# Substitutions in a nanobody against an Opitutaceae ATP-binding protein

The starting design is a 112-residue nanobody (VHH) modelled against an ATP-binding protein from Opitutaceae, possibly just one domain of it.

Target sequence: MNGVPLQLHEAILGQTGSGKSHLAKHKASHLKASGIGVLVLHMDIEPWPLACHSWQTDDPAEFLRMFWAARNCACFMELADAEVDKYDLGFHRCFTKGRHFGHRCFFVSQRAAQVHPAIRENCTSLALFSVQADPAKLWSKEFNDPVLLKAASLPPHCFYYKTNRYTPARLLKLSA

Starting nanobody: EVQLVESGGGLVQAGGSLRLSCVASGIISSKSNIAWYRQPPGNERDWVATIGEDRTAYADSVKGRFTVSRDNAKNTLYLQMNSLEPEDTATYYCWDMSRNIWGQGTLVTVSS

Structure prediction before any mutation:
């Protein structure tokens, strides 16, 4: 019991066009194929492919209702840029309390500097695509890993990945 | 409880046009994103188009040929399909993205 991580949450962060959504969809499709329920909040007009989810909504309130009603799901929260700044809807509670419901949470955002502190503190893994220097410093400090500073110089589709806070970031590249 | 019902499907010759309707049995907000999908025989459902409050989006395969619109007073979404080709043959579904509710589908067959 005490050796099992209670927080399996992940942040997937990067500027528009960096590849963050591709990685999120790839992870989601793998989880669904393995038989795990996949809940998606995607606040844009083009939906995620059906192969990537069990249930999807573009409505934050509807997502939260499903999140708290369901059990043992992988839950992807991909918010539009402006919505990260506007919402105090309690999404941070998905990351502080969702483990009691058996959920694994994935926060997908291009606003890496403006991620709620409770979300940052409760992510055990990180995929950091290209970001500006200030967000790179923030996440380098949060995960105590100076390699993450180099995310400010990443080309598209490259990212630093940390499976936990203790092992060094690895440079990876998306490809088919 | 909201139910979605598609209609307007049928047999049409290549190059022809057809207009599909999706009628909701309950109130659908003008701010809801509603999508059209299609399922060709023996294949998975593919996204076709979405209409939101102020925006529309189309799959590349239908851009310039299909137009989505809505009449909020009638709780009805329309898909105008022009320049139809045999590969457009499919069962067409509407989907309420906010409530995750699907219609039953309407069959469109395009003959050469």
């Amino acid at each position: 019991m005490n050796g099992v991580p209670l927080q399996l949450h992940e942040a997937i962060l990067g500027q528009t066009g960096s590849g963050k959504s591709h990685l999120a969809k790839h992870k989601a499709s793998h989880l669904k194929a393995s038989g795990i329920g996949v809940l998606v909040l995607h606040m844009d007009i083009e939906p995620w492919p059906l192969a990537c989810h069990s249930w999807q909504t573009d409505d934050p309130a509807e997502f939260l209702r499903m999140f708290w009603a369901a059990r043992n799901c992988a839950c992807f929260m991909e918010l539009a840029d402006a919505e990260v700044d506007k919402y105090d809807l309690g999404f941070h509670r998905c990351f502080t309390k969702g483990r009691h419901f058996g959920h694994r949470c994935f926060f997908v955002s291009q606003r890496a500097a403006q991620v709620h502190p409770a979300i940052r503190e409760n992510c055990t893994s990180l995929a950091l695509f290209s970001v500006q220097a200030d967000p790179a410093k923030l996440w380098s400090k949060e995960f105590n890993d100076p390699v993450l500073l180099k995310a400010a110089s990443l080309p598209p589709h490259c990212f630093y990945y940390k499976t936990n806070r203790y092992t060094p970031a690895r440079l990876l590249k998306l490809s088919a | 409880e909201v139910q979605l019902v598609e209609s307007g499907g049928g047999l049409v010759q290549a190059g022809g046009s057809l207009r599909l309707s999706c009628v909701a049995s309950g109130i659908i907000s003008s701010k809801s994103n509603i999508a059209w999908y299609r399922q060709p025989p023996g294949n998975e459902r593919d996204w076709v188009a979405t209409i939101g409050e102020d925006r529309t989006a189309y799959a590349d395969s239908v851009k310039g040929r299909f137009t989505v619109s809505r009449d909020n007073a009638k709780n009805t979404l329309y898909l105008q399909m022009n320049s139809l080709e045999p590969e457009d043959t499919a069962t067409y579904y509407c989907w309420d993205m906010s409530r995750n509710i699907w219609g039953q589908g309407t069959l469109v067959t395009v003959s050469s």

Numbering runs sequentially along each chain, without an antibody scheme. All structures and binding outcomes here are computed, and none has been tested experimentally.

The nanobody sits over two acidic target loops and the strand between them. Its CDR2 meets the first loop: R55 forms a salt bridge with target D44, while T50, R55 and A57 surround target I45. CDR3 residues W95, M97, S98 and N100 follow the target from W55 to D58, and N33 in CDR1 hydrogen-bonds to D58. Framework residues Y37, R45, W47 and W102 together cover target E46, P47 and L50.

Each candidate is built from the running best and compared with it.

## 1. N33H

What does N33H do in CDR1? It comes out ahead in the prediction and becomes the running best. Histidine keeps asparagine's hydrogen bond to target D58, adds another through its backbone, and reaches target D44 and I45. The ring plausibly helps by bridging both loops.

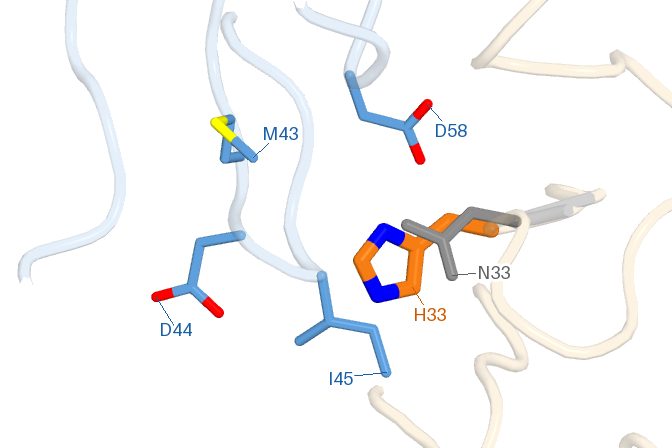
N33H beside target D44, I45 and D58, with the old side chain gray, the new one orange and target residues blue. Dashes in these pictures mark polar contacts in a single prediction; the text follows the consensus of the predictions, so the two can differ.

## 2. G52R

How does G52R fare in CDR2? It ranks worse and is dropped. Glycine only grazes target I45, whereas arginine forms a salt bridge with target D58. However, binder H33, M97 and K98's predecessor S98 each lose a backbone hydrogen bond to target T57 or D58. Those losses may outweigh the bridge and the few contacts gained elsewhere.

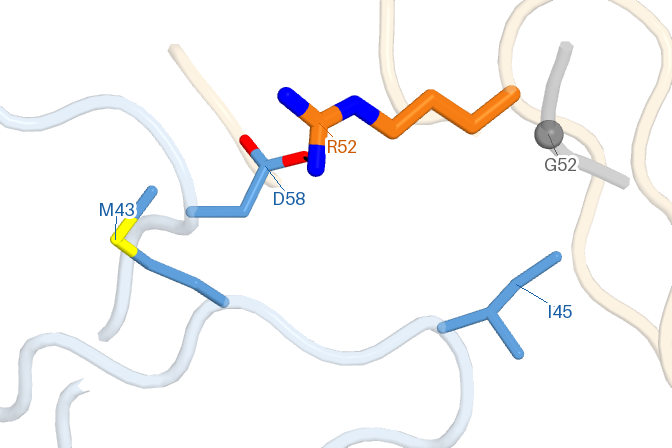
G52R with target M43, I45 and D58.

## 3. S98K

What follows from S98K in CDR3? Computed binding goes up, and K98 is carried forward. Lysine gives up serine's side-chain hydrogen bond to target D58, keeps the backbone bonds to T57 and D58, and lies against D59. Although binder H33 loses some contact, a positive charge probably suits this acidic patch.

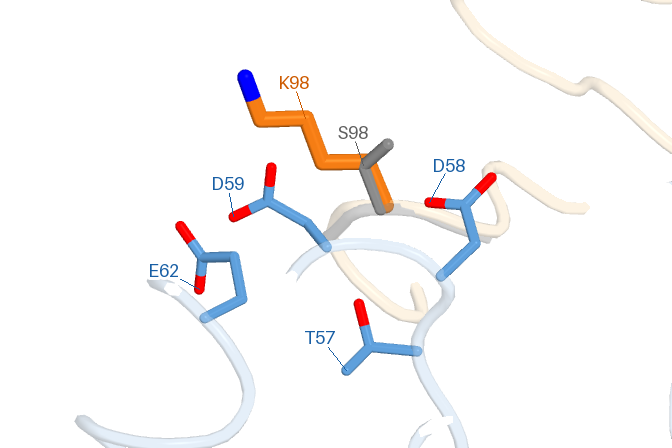
S98K with target T57, D58, D59 and E62.

## 4. A57K

What about A57K in CDR2? It ranks far worse and is not kept. Lysine retains alanine's contact with target I45 and adds a salt bridge to E46, but binder M97 and K98 lose backbone hydrogen bonds to target D58. The local gain appears to come at the expense of CDR3.

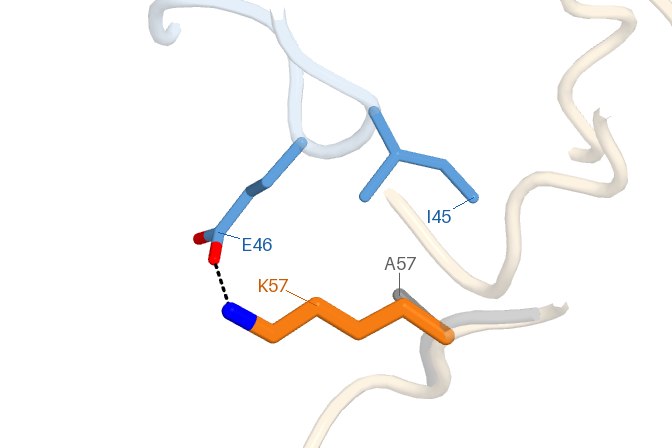
A57K with target I45 and E46.

## 5. G52S and T56D

How do G52S and T56D work together in CDR2? Computed binding falls sharply, so the running best stands. Both positions merely brush target I45 before and after, leaving the drop unexplained by contacts. Aspartate near an acidic loop could be costly, as could losing glycine's flexibility.

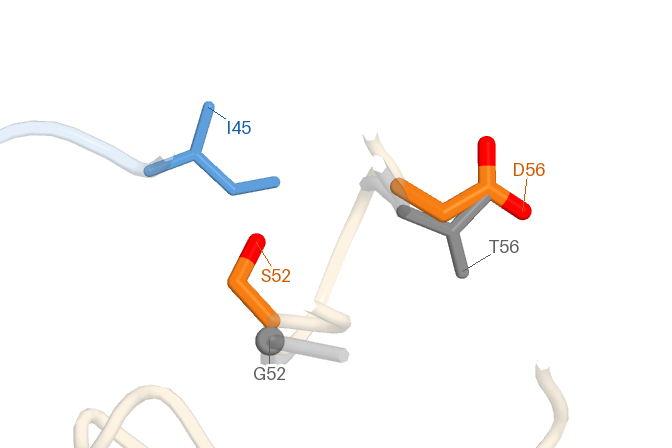
G52S and T56D with target I45.

## 6. R55Y

What is the effect of R55Y in CDR2? The candidate lands far behind in the prediction and is discarded. Arginine pairs with target D44 and leans on I45; with tyrosine, no reliable binding arrangement emerges. Losing the charge pair is a likely cause.

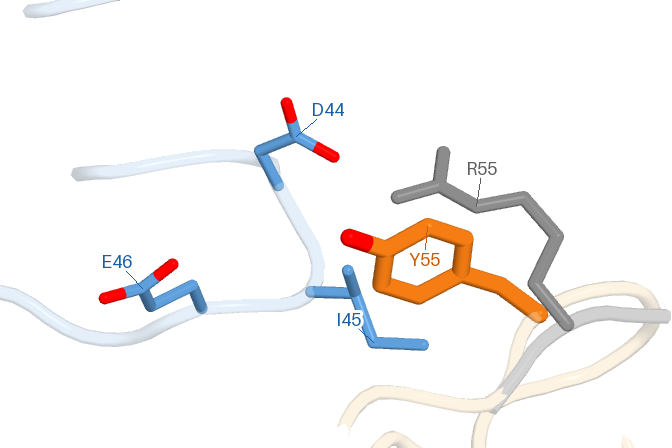
R55Y laid onto the earlier design's pose, with target D44, I45 and E46.

## 7. E53P

Where does E53P leave the design? It ranks about level, and the running best keeps E53. Neither residue at this CDR2 position touches the target consistently, which may explain the tolerance. Binder H33 regains a backbone hydrogen bond to target D58, without evident benefit.

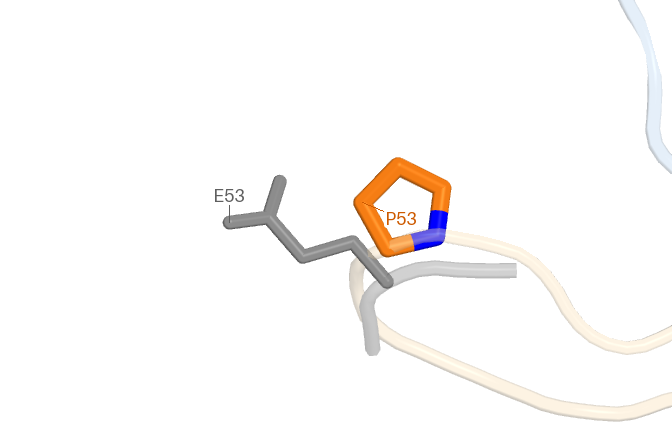
E53P, with no target residue close enough to draw.

## 8. M97H

How does CDR3 respond to M97H? The substitution is expected to hurt badly and is set aside. Methionine rests against target P47 and D58 while its backbone bonds to T57 and D58. With histidine the placement becomes uncertain, suggesting that a rigid, polar ring fits poorly where a flexible, nonpolar chain sits.

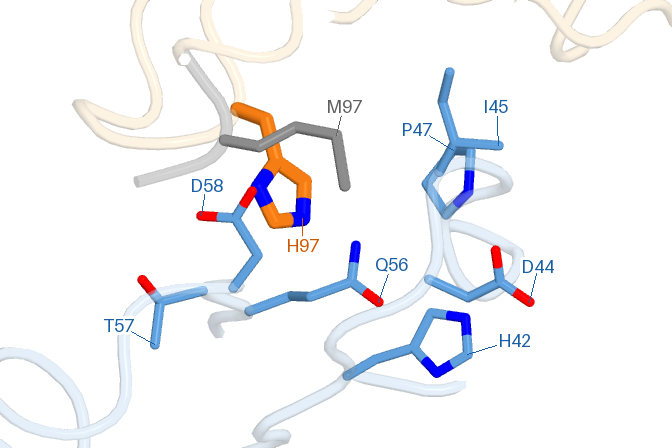
M97H with target residues including P47, Q56, T57 and D58.

## 9. T50F and A57Y

What happens with T50F and A57Y in CDR2? The pair ranks much worse and is left behind. Both original residues touch target I45, and T50 hydrogen-bonds to its backbone. The nanobody now adopts another pose: F50 meets target L39, S54, W55 and M66, while Y57 touches G37 and bonds to S54. Two rings may be too bulky around I45, though their effects cannot be separated.

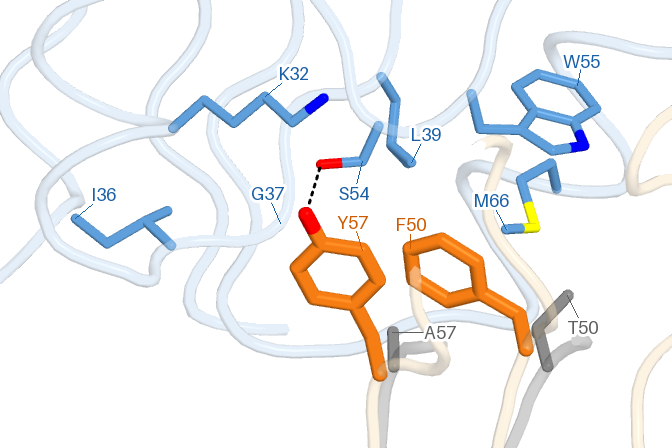
T50F and A57Y, with the old binder laid onto the new pose near target G37, L39, S54, W55 and M66.

## 10. K98Q

What does K98Q bring to CDR3? Computed binding goes down steeply, so K98 stays. Glutamine gains a hydrogen bond to target D59 but loses the backbone bond to D58. Since serine is also neutral and also ranks below lysine, charge probably matters here.

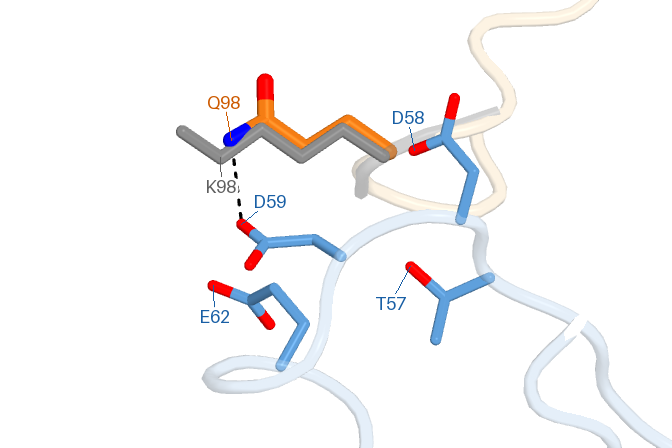
K98Q with target T57, D58, D59 and E62.

## 11. T50N and R55T

How do T50N and R55T fare in CDR2? They come out far behind in the prediction, and neither is adopted. They replace the residues bonding to the target's I45 backbone and D44 side chain, and the complex cannot be modelled with confidence. Losing R55 might suffice, so asparagine's own effect is unknown.

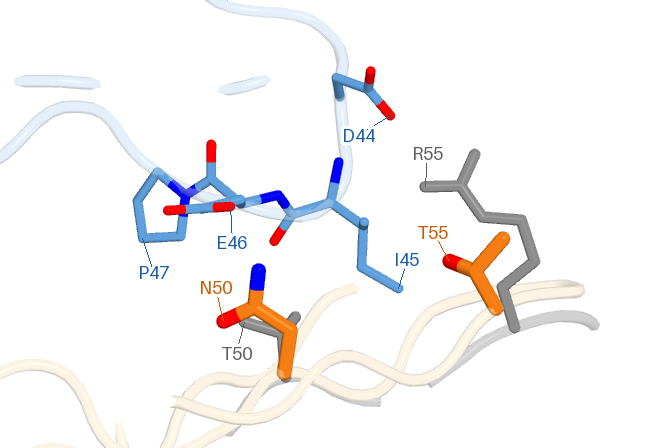
T50N and R55T laid onto the earlier design's pose, with target D44, I45, E46 and P47.

## 12. R55W

What comes of R55W? It ranks far worse, leaving the running best unchanged. Tryptophan offers a broad surface but cannot replace arginine's salt bridge to target D44. As with tyrosine, no trustworthy pose appears.

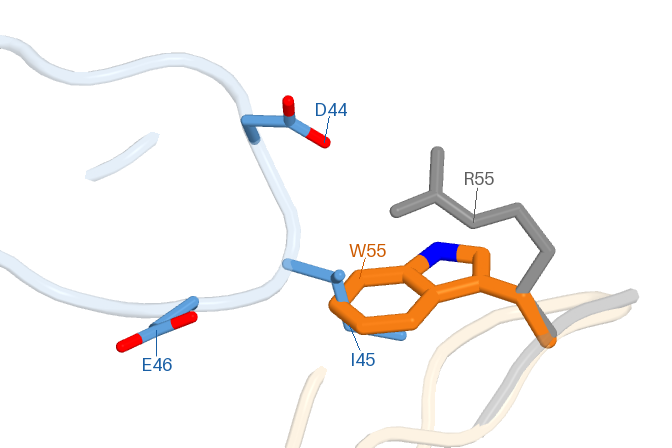
R55W laid onto the earlier design's pose, with target D44, I45 and E46.

## 13. R55F and T56F

And R55F together with T56F? They are expected to hurt greatly and are dropped. T56 only skims target I45, but R55 supplies the bridge to D44, and the candidate's placement is again unresolved. This fits the other R55 results, although T56F may contribute.

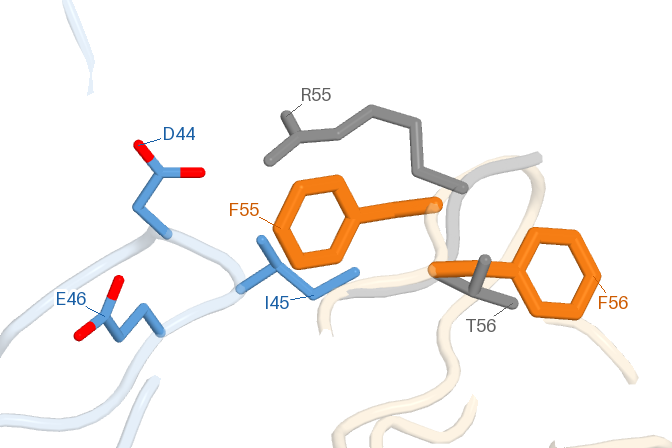
R55F and T56F laid onto the earlier design's pose, with target D44, I45 and E46.

## 14. G52E

How does G52E compare? Computed binding drops heavily, and G52 remains. Glycine hardly reaches target I45, yet glutamate leaves no dependable pose. Repulsion from the acidic target is possible, but candidates with arginine or serine here also lose ground, suggesting a need for glycine's small size or flexibility.

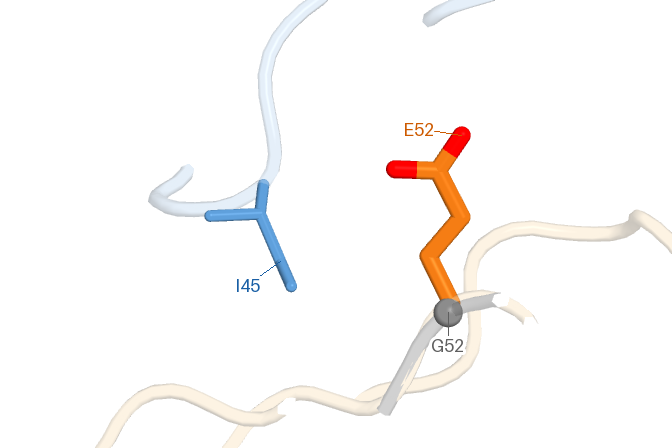
G52E laid onto the earlier design's pose, with target I45.

## 15. T56V

What does T56V do? The prediction is essentially unchanged, and T56 is retained. Valine has nearly threonine's shape and the same faint contact with target I45, so the hydroxyl seems dispensable.

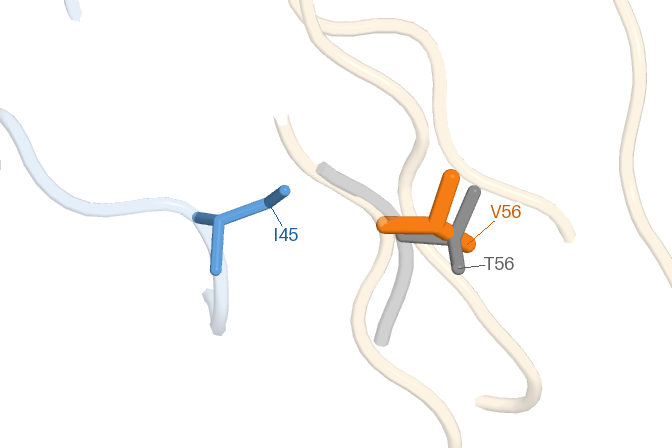
T56V with target I45.

## 16. H33N and A57K

What happens when H33N accompanies A57K? This candidate ranks better and becomes the running best. N33 keeps the hydrogen bond to target D58 but gives up histidine's contact with I45. K57 lies along target I45 and E46, forming a salt bridge with E46.

Candidate 4 differs only in having H33, so the effect of K57 appears to depend on position 33. With asparagine, the CDR3 backbone bonds to target D58 survive, perhaps because the smaller residue leaves room for both loops to settle.

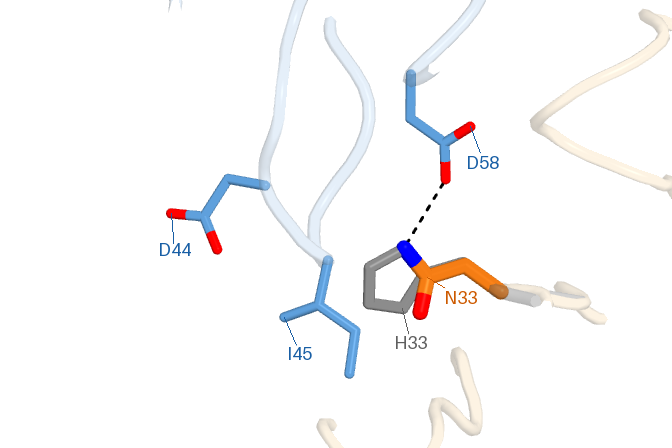
H33N with target D44, I45 and D58.

## 17. T50G and K98Q

How do T50G and K98Q fare together? They fall far behind in the prediction and are not kept. Glycine loses threonine's hydrogen bond and most contact with target I45. Glutamine bonds to target D59 but loses lysine's contact with E62 and backbone bond to D58. K98Q alone is already costly in candidate 10, so the share due to T50G is unclear.

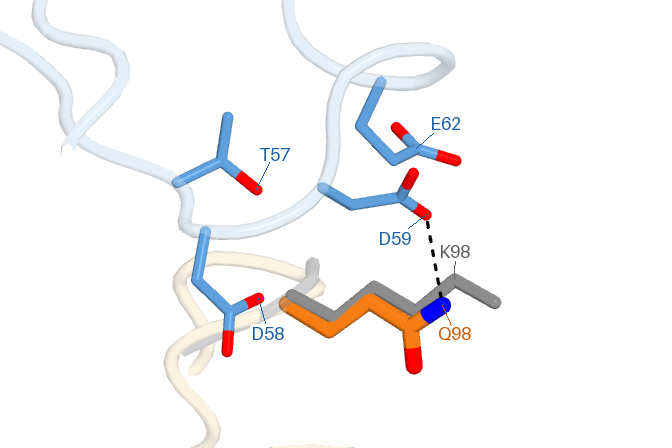
K98Q with target T57, D58, D59 and E62.

## What this target wants

The best design overall is candidate 16, which differs from the start by A57K and S98K. It ranks far better than the starting design, with a confidently predicted interface.

Final nanobody: EVQLVESGGGLVQAGGSLRLSCVASGIISSKSNIAWYRQPPGNERDWVATIGEDRTKYADSVKGRFTVSRDNAKNTLYLQMNSLEPEDTATYYCWDMKRNIWGQGTLVTVSS

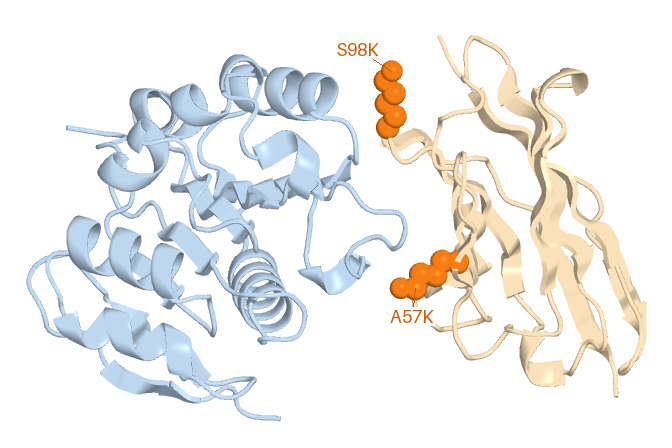
The final complex, with the target pale blue, the binder pale orange and the changed side chains K57 and K98 as orange spheres.

The predictions favor positive side chains facing the target's acidic residues: binder R55 against D44, K57 against E46, and K98 beside D59 and E62. K57 is favored with the compact N33, which hydrogen-bonds to target D58, and disfavored with H33.

They also favor flexible, nonpolar M97 against target P47, with the CDR3 backbone bonded to target T57 and D58. Binder T50 supplies a small hydrogen-bond partner for the I45 backbone, though it is never changed alone. Binder Y37, R45, W47, W95 and W102 cover the surface around target P47 and L50 and remain untested, while positions 53 and 56 tolerate proline and valine respectively.

The predictions argue against replacing R55 or G52, histidine at 97, glutamine at 98, and paired aromatic rings at 50 and 57. A new salt bridge appears worthwhile only when the backbone hydrogen bonds to target T57 and D58 survive.